Binder design against a hemoglobin-like oxygen-binding protein

Target, a hemoglobin-like oxygen-binding protein from Gammaproteobacteria: MSRVNQKSAKSKPASLYEMIGGEQTTTALCQRFYDIMEQDPKAAELRAIHSQDLSTTRQKFLEFMTGWLGGPPLYEQKYGHPRLRARHLHVKVDELMISQWLYCMSRALEESVTDYQLRQVIWNNLQPLARHMKNH

Starting binder: LNLMQLILVLEIYLLRLADPKSSEEEKKEYIEAIIFTLEEIEKFGGENPFYWYDDYDDDGGDNDDIFL

A model of the two together, with the target as the first chain:
């Protein structure tokens, strides 16, 4: 095989998805996020605005987060642009909902993403995304 | 990687470069990765770094429940 490809092969930066552990870690993160939302009374109000059956919700979130982290753009391939703000206009998203969402995500990150620096970047960039959904 | 995903990667390498536990050899690697990532970011002259924030408000189309 060509030695020249060593230079070309190193030119692409690893995505955050790859850095945290790819599909396995991303799946664990998303599963844990929703498990916390279903089970922890600190997220009871957030749970209440979601469907009783979370199976489709869980799958869409995993597909979205996979792409957001730099993995395959699974959500966009199936559905196009996520249109996150538009999709939340029919529910009341206030400070309480955002705080409970961030609570669930902080707990899921701590359990699923062991590298502190990777957690910090994810956390810092998900906070403004969550706040963007605020409509009340 | 799109532009926002490259920015996430850039942030990681900046944190690693600033980490006092990083060795001098690791710092050299992080600097090289930062430069590469900035060069990749420069190639996205047309893409909006606010992709996730600049979504189109649309009352029609999807009836799916929220997933965030």
């Amino acid at each position: 095989m060509s030695r020249v490809n060593q230079k070309s092969a190193k030119s692409k930066p690893a995505s955050l998805y790859e850095m945290i552990g790819g599909e396995q870690t991303t799946t664990a993160l998303c599963q844990r996020f929703y498990d916390i939302m279903e089970q922890d009374p600190k997220a009871a109000e957030l749970r209440a605005i979601h469907s009783q059956d979370l199976s489709t919700t869980r799958q869409k979130f995993l597909e979205f987060m996979t792409g957001w982290l730099g993995g395959p753009p699974l959500y966009e391939q199936k559905y196009g642009h996520p249109r996150l703000r538009a999709r939340h206009l029919h529910v009341k998203v206030d400070e309480l909902m955002i705080s409970q969402w961030l609570y669930c995500m902080s707990r899921a990150l701590e359990e699923s993403v062991t590298d502190y620096q990777l957690r910090q970047v994810i956390w810092n960039n998900l906070q403004p995304l969550a706040r963007h959904m605020k409509n009340h | 990687l799109n532009l926002m995903q490259l920015i996430l990667v850039l942030e990681i390498y900046l944190l690693r470069l600033a980490d006092p536990k990083s060795s001098e050899e690791e710092k050299k690697e992080y600097i090289e990765a930062i430069i590469f990532t900035l060069e990749e970011i420069e190639k996205f002259g047309g893409e909006n770094p606010f992709y996730w924030y600049d979504d189109y408000d649309d009352d029609g189309g999807d009836n799916d429940d929220i997933f965030l």

All structures and binding effects described here are predicted by computation, not measured at the bench.

1. Changing Q to F at position 5 and Y to W at position 51 is predicted to be unfavorable for binding. In the starting binder, Q5 in helix 1 hydrogen-bonds to the backbone of target G67, and loop residue Y51 rests against target H81 and P82. The variant cannot be placed reliably on the target, so contacts cannot explain the loss. The starting binder remains the working design.

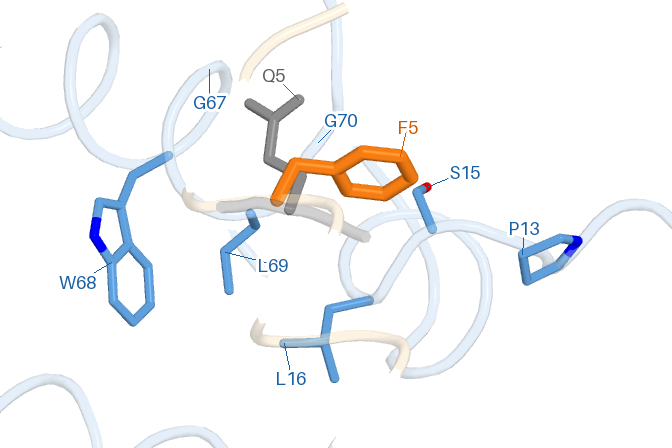
Q to F at position 5, with the old side chain gray, the new one orange, and target residues including G67, W68 and G70 blue. Only one of the repeated predictions is pictured each time, with dashes for its possible hydrogen bonds; some don't hold up in repeat predictions, and the text doesn't count them.

2. Engineered into the working design, W to Y at position 52 tightens predicted binding. The smaller ring keeps this loop position against target F64, W68 and P82, while binder R16 gains a hydrogen bond to target Q117. Tyrosine may fit this largely aromatic patch more easily, though its unchanged partners leave the reason uncertain. Y52 is kept.

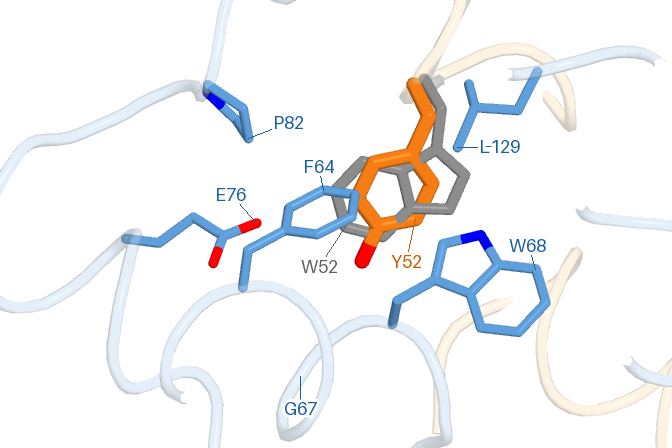
W to Y at position 52, beside target F64, W68 and P82.

3. With D to L at position 19 and F to Y at position 36, predicted affinity comes out behind the working design. Loop residue 19 still touches target Q117, but a leucine side chain cannot hydrogen-bond to it. Y36 in helix 2 retains target S11, K12 and P13 as partners, while binder R16 loses its salt bridge to target D115. The lost polar contacts are a plausible cause, but neither change is isolated. Both are dropped.

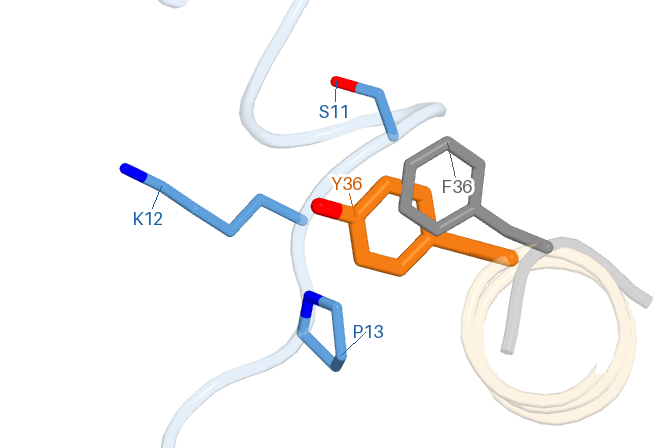
F to Y at position 36 near target S11, K12 and P13, with the old binder overlaid on the new pose.

4. The variant with D to Q at position 64 is modelled to be about as good a binder as the working design. Removing this loop charge reduces a salt bridge with target K60 to simple contact, while the backbones of binder I66 and L68 gain hydrogen bonds to target T57 and H88. These effects may cancel. D64 stays.

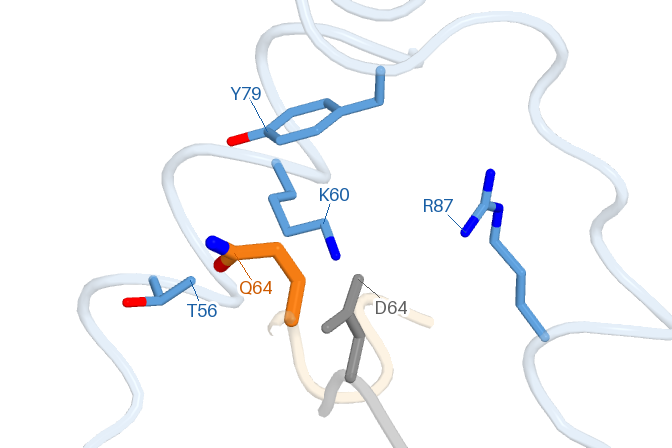
D to Q at position 64, with target K60, Y79 and R87.

5. With I to Y at position 12 and Y to S at position 51, the variant is expected to bind much like the working design. Y12 in helix 1 keeps target M19 and L118 but trades L16 and V121 for Q117. The small S51 gives up target E76, H81 and P82 and only grazes H132. The binder repositions, bringing its F50 against target P128 and L129, which may compensate. Neither change is kept.

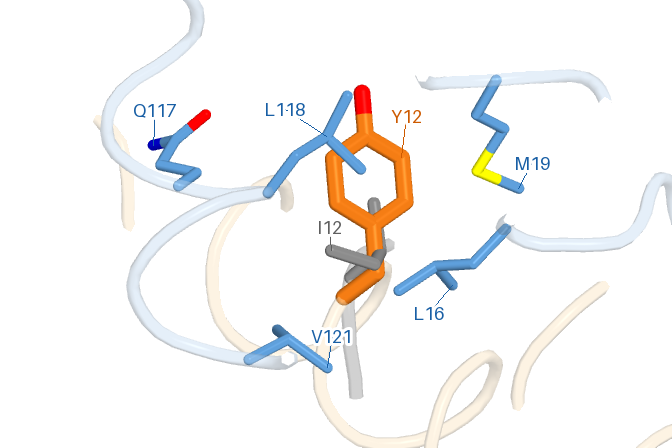
I to Y at position 12, among target L16, M19, Q117, L118 and V121.

6. Changing E to N at position 11 is predicted to be strongly unfavorable. This helix 1 residue still touches target V121 but loses its hydrogen bond to target N125, and the binder settles differently. Asparagine is one carbon shorter than glutamate and probably cannot span the gap. E11 stays.

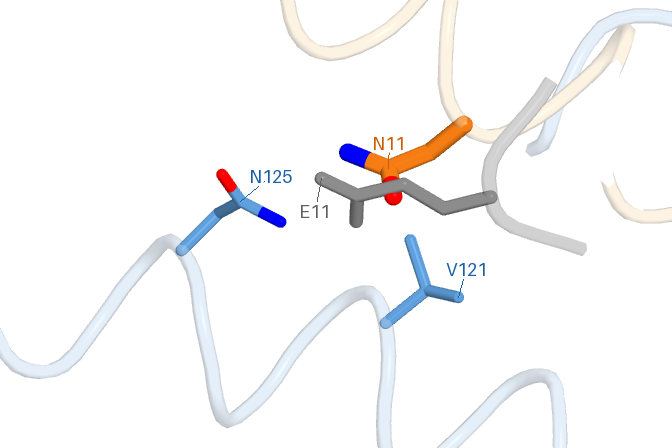
E to N at position 11, beside target V121 and N125.

7. Introducing L to T at position 15 greatly loosens predicted binding. Both side chains touch target Q117, but the binder moves, and its R16 loses bonds to target D115 and Q117. Threonine is smaller, more polar and less suited to a helix, so it may unsettle this end of helix 1. L15 stays.

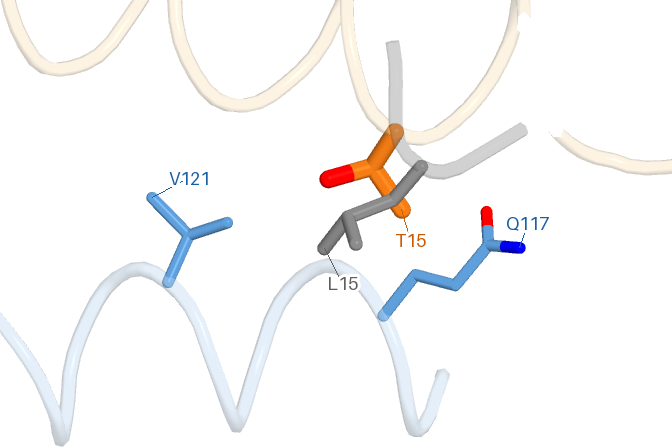
L to T at position 15, near target Q117 and V121.

8. For E to Q at position 11 with F to Q at position 36, computed affinity comes out ahead of the working design. Q11 has glutamate's reach without its charge, and keeps both the contact with target V121 and the hydrogen bond to N125. Q36 only brushes target S11 and P13, suggesting that the aromatic ring is dispensable. Either change could supply the gain, and both are carried forward.

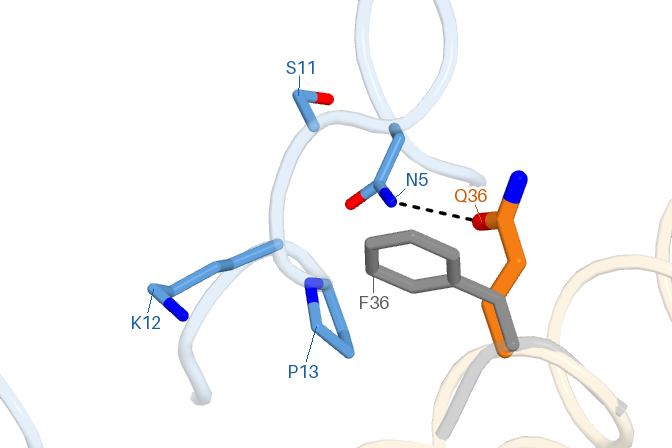
F to Q at position 36, near target S11, K12 and P13.

9. The variant with M to F at position 4 is predicted to be a better binder than the working design. This helix 1 position lies against target W68 before and after, and a rigid aromatic ring probably complements tryptophan better than flexible methionine does. F4 is kept.

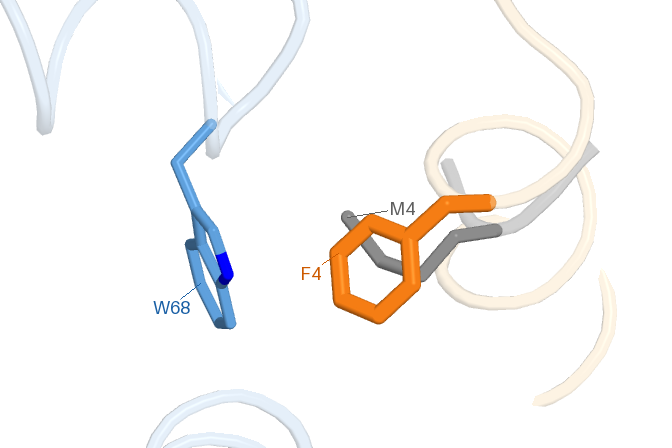
M to F at position 4, beside target W68.

10. With L to T at position 1 and I to L at position 12, the variant is expected to bind more tightly. T1 gives up target S15 and G70 and finds no lasting partner. L12 keeps target M19, L118 and V121 and exchanges L16 for Q117. Binder V9 now reaches target L16, and binder Q5 gains a hydrogen bond to the backbone of target W68. Helix 1 may sit better, though the changes cannot be credited separately. Both join the working design.

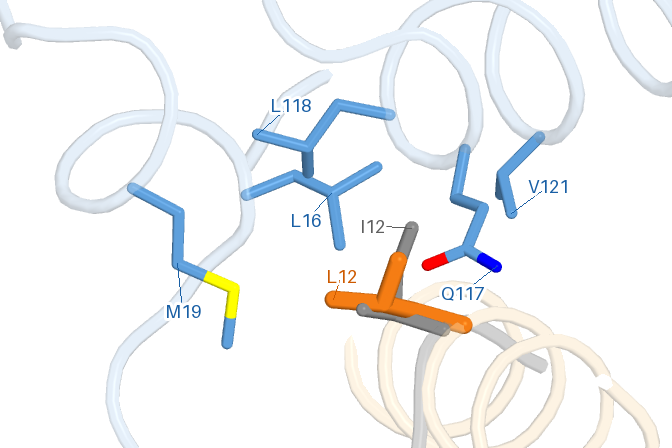
I to L at position 12, among target L16, M19, Q117, L118 and V121.

11. Changing T to M at position 1 and Y to L at position 53 is predicted to be roughly neutral. M1 adds contact with target P13 and S15. In the loop, L53 keeps target H132 but loses tyrosine's contacts with P128 and L129, including a hydrogen bond to the L129 backbone. A gain at one site may offset a loss at the other. Neither is kept.

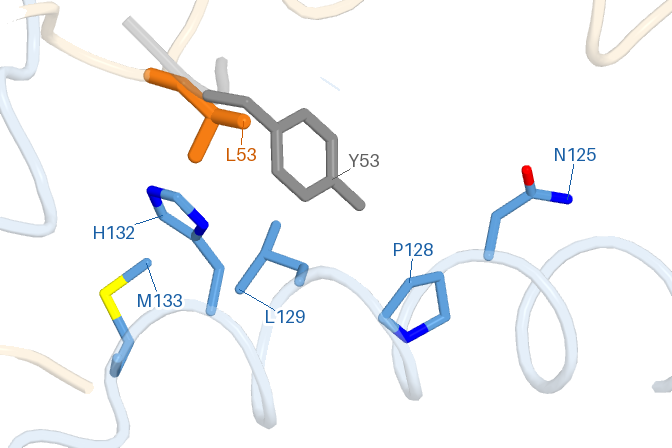
Y to L at position 53, with target P128, L129, H132 and M133.

12. Engineered into the working design alone, Y to L at position 53 loosens predicted binding. Leucine touches target L129 and H132, and its backbone bonds to H132, but the P128 contact and the bond to the L129 backbone are again missing. Tyrosine's ring and hydroxyl appear useful, and M1 probably masks their loss in the previous variant. Y53 stays.

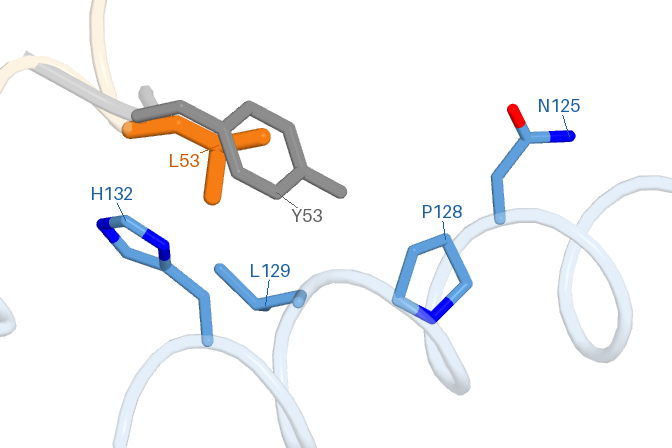
Y to L at position 53, near target N125, P128, L129 and H132.

13. With Y to L at position 51 and L to H at position 68, predicted affinity falls far behind the working design. L51 loses target E76 and P82 and scarcely reaches H81. At the binder's C terminus, H68 keeps the backbone bond to target H50 but loses contact with target F61, L84, H88, W101 and M133, and the binder is displaced. Polar histidine probably suits this largely hydrophobic pocket poorly, although either change could dominate. Both are dropped.

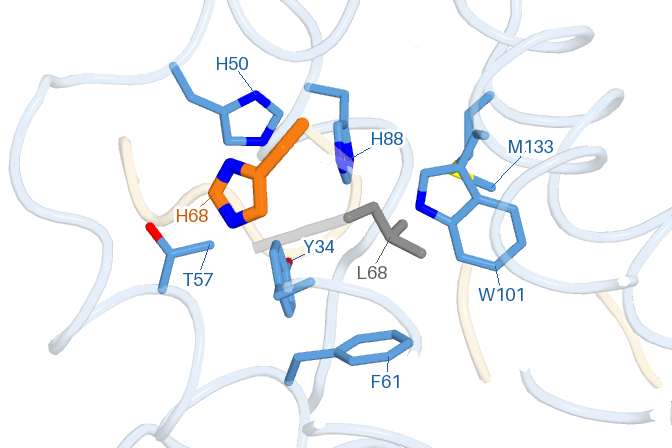
L to H at position 68, with target H50, F61, H88, W101 and M133.

14. The variant with T to M at position 1 and N to D at position 63 is modelled to bind about as well as the working design. M1 touches target P13, S15 and G70, while loop residue 63 swaps a backbone bond to target H90 for a salt bridge with R83. Binder Q5 again loses target W68 when M1 is present, which may offset the additions. Neither is kept.

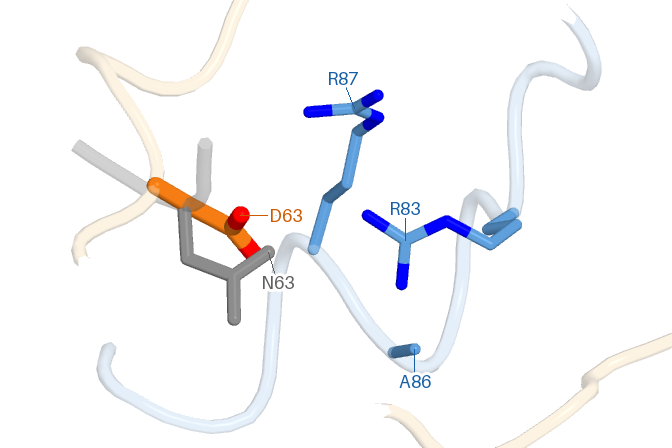
N to D at position 63, near target R83, A86 and R87.

15. With Q to I at position 5 and E to W at position 40, the variant is expected to bind much like the working design. I5 touches target S15 and G70 but cannot make glutamine's hydrogen bonds to the G67 and W68 backbone. W40 in helix 2 keeps target K12 and P13 and adds a bond to the S11 backbone, possibly balancing the loss. The working design is unchanged.

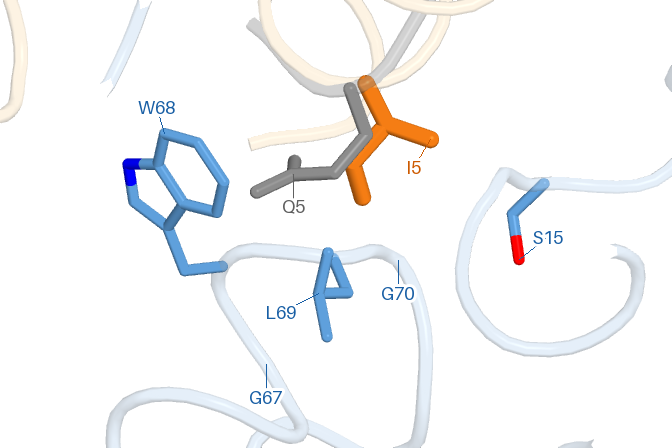
Q to I at position 5, beside target S15, G67, W68 and G70.

16. Changing Y to H at position 13 is predicted to be strongly unfavorable. This helix 1 residue leaves target M19 for P13, and as the binder moves, its V9 loses target S15 and L16. The larger tyrosine ring, lying against methionine, may help hold the helix in place. Y13 stays.

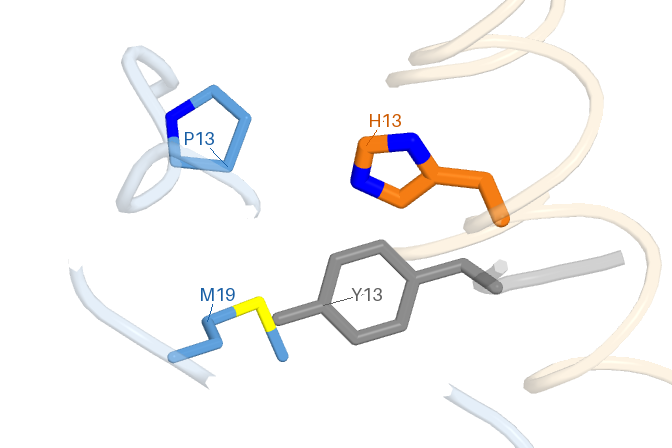
Y to H at position 13, with target P13 and M19.

17. Introducing D to N at position 64 roughly preserves predicted binding. In the working design, D64 now bonds through its backbone to target H90, whereas N64 only skims target K60. Binder D55 and Y56 gain hydrogen bonds to target A86 and R83. As with glutamine here, the negative charge appears unnecessary. D64 stays.

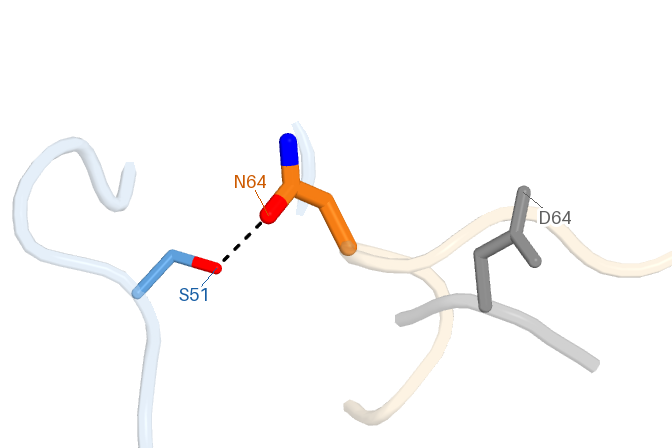
D to N at position 64 near target S51, with the old binder overlaid on the new pose.

The best design overall is variant 10, which carries T1, F4, Q11, L12, Q36 and Y52. It is predicted to bind far better than the starting binder, and its interface is modelled with confidence.

Final binder: TNLFQLILVLQLYLLRLADPKSSEEEKKEYIEAIIQTLEEIEKFGGENPFYYYDDYDDDGGDNDDIFL

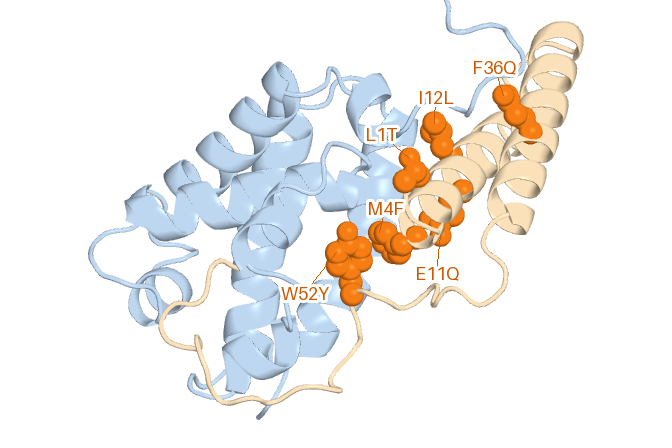
The final complex, with the target pale blue, the binder pale orange, and side chains that differ from the start as orange spheres.

The predictions favor a binder that holds this target through helix 1, an aromatic loop and a hydrophobic tail. On helix 1, they favor an aromatic ring at position 4 against target W68, a polar side chain at 11 long enough to reach target N125, and tyrosine at 13 against target M19. Leucines at 8, 12 and 15 supply nonpolar contact, while Q5, R16 and D19 bond to the target's G67 and W68 backbone, D115 and Q117, respectively.

In the loop, the predictions favor tyrosine at 52 against target F64, W68 and P82, and at 53, where it can both cover target P128 and bond to the L129 backbone. Binder Y51 and the tail residues I66, F67 and L68 also carry the modelled interface, though none is changed alone. Position 64 tolerates neutral amides, and positions 1 and 36 need not be bulky or hydrophobic. The changes to avoid, judging by the largest predicted losses, are a shorter side chain at 11, smaller and more polar residues at 13 or 15, and replacing Y51 and L68 together with leucine and histidine.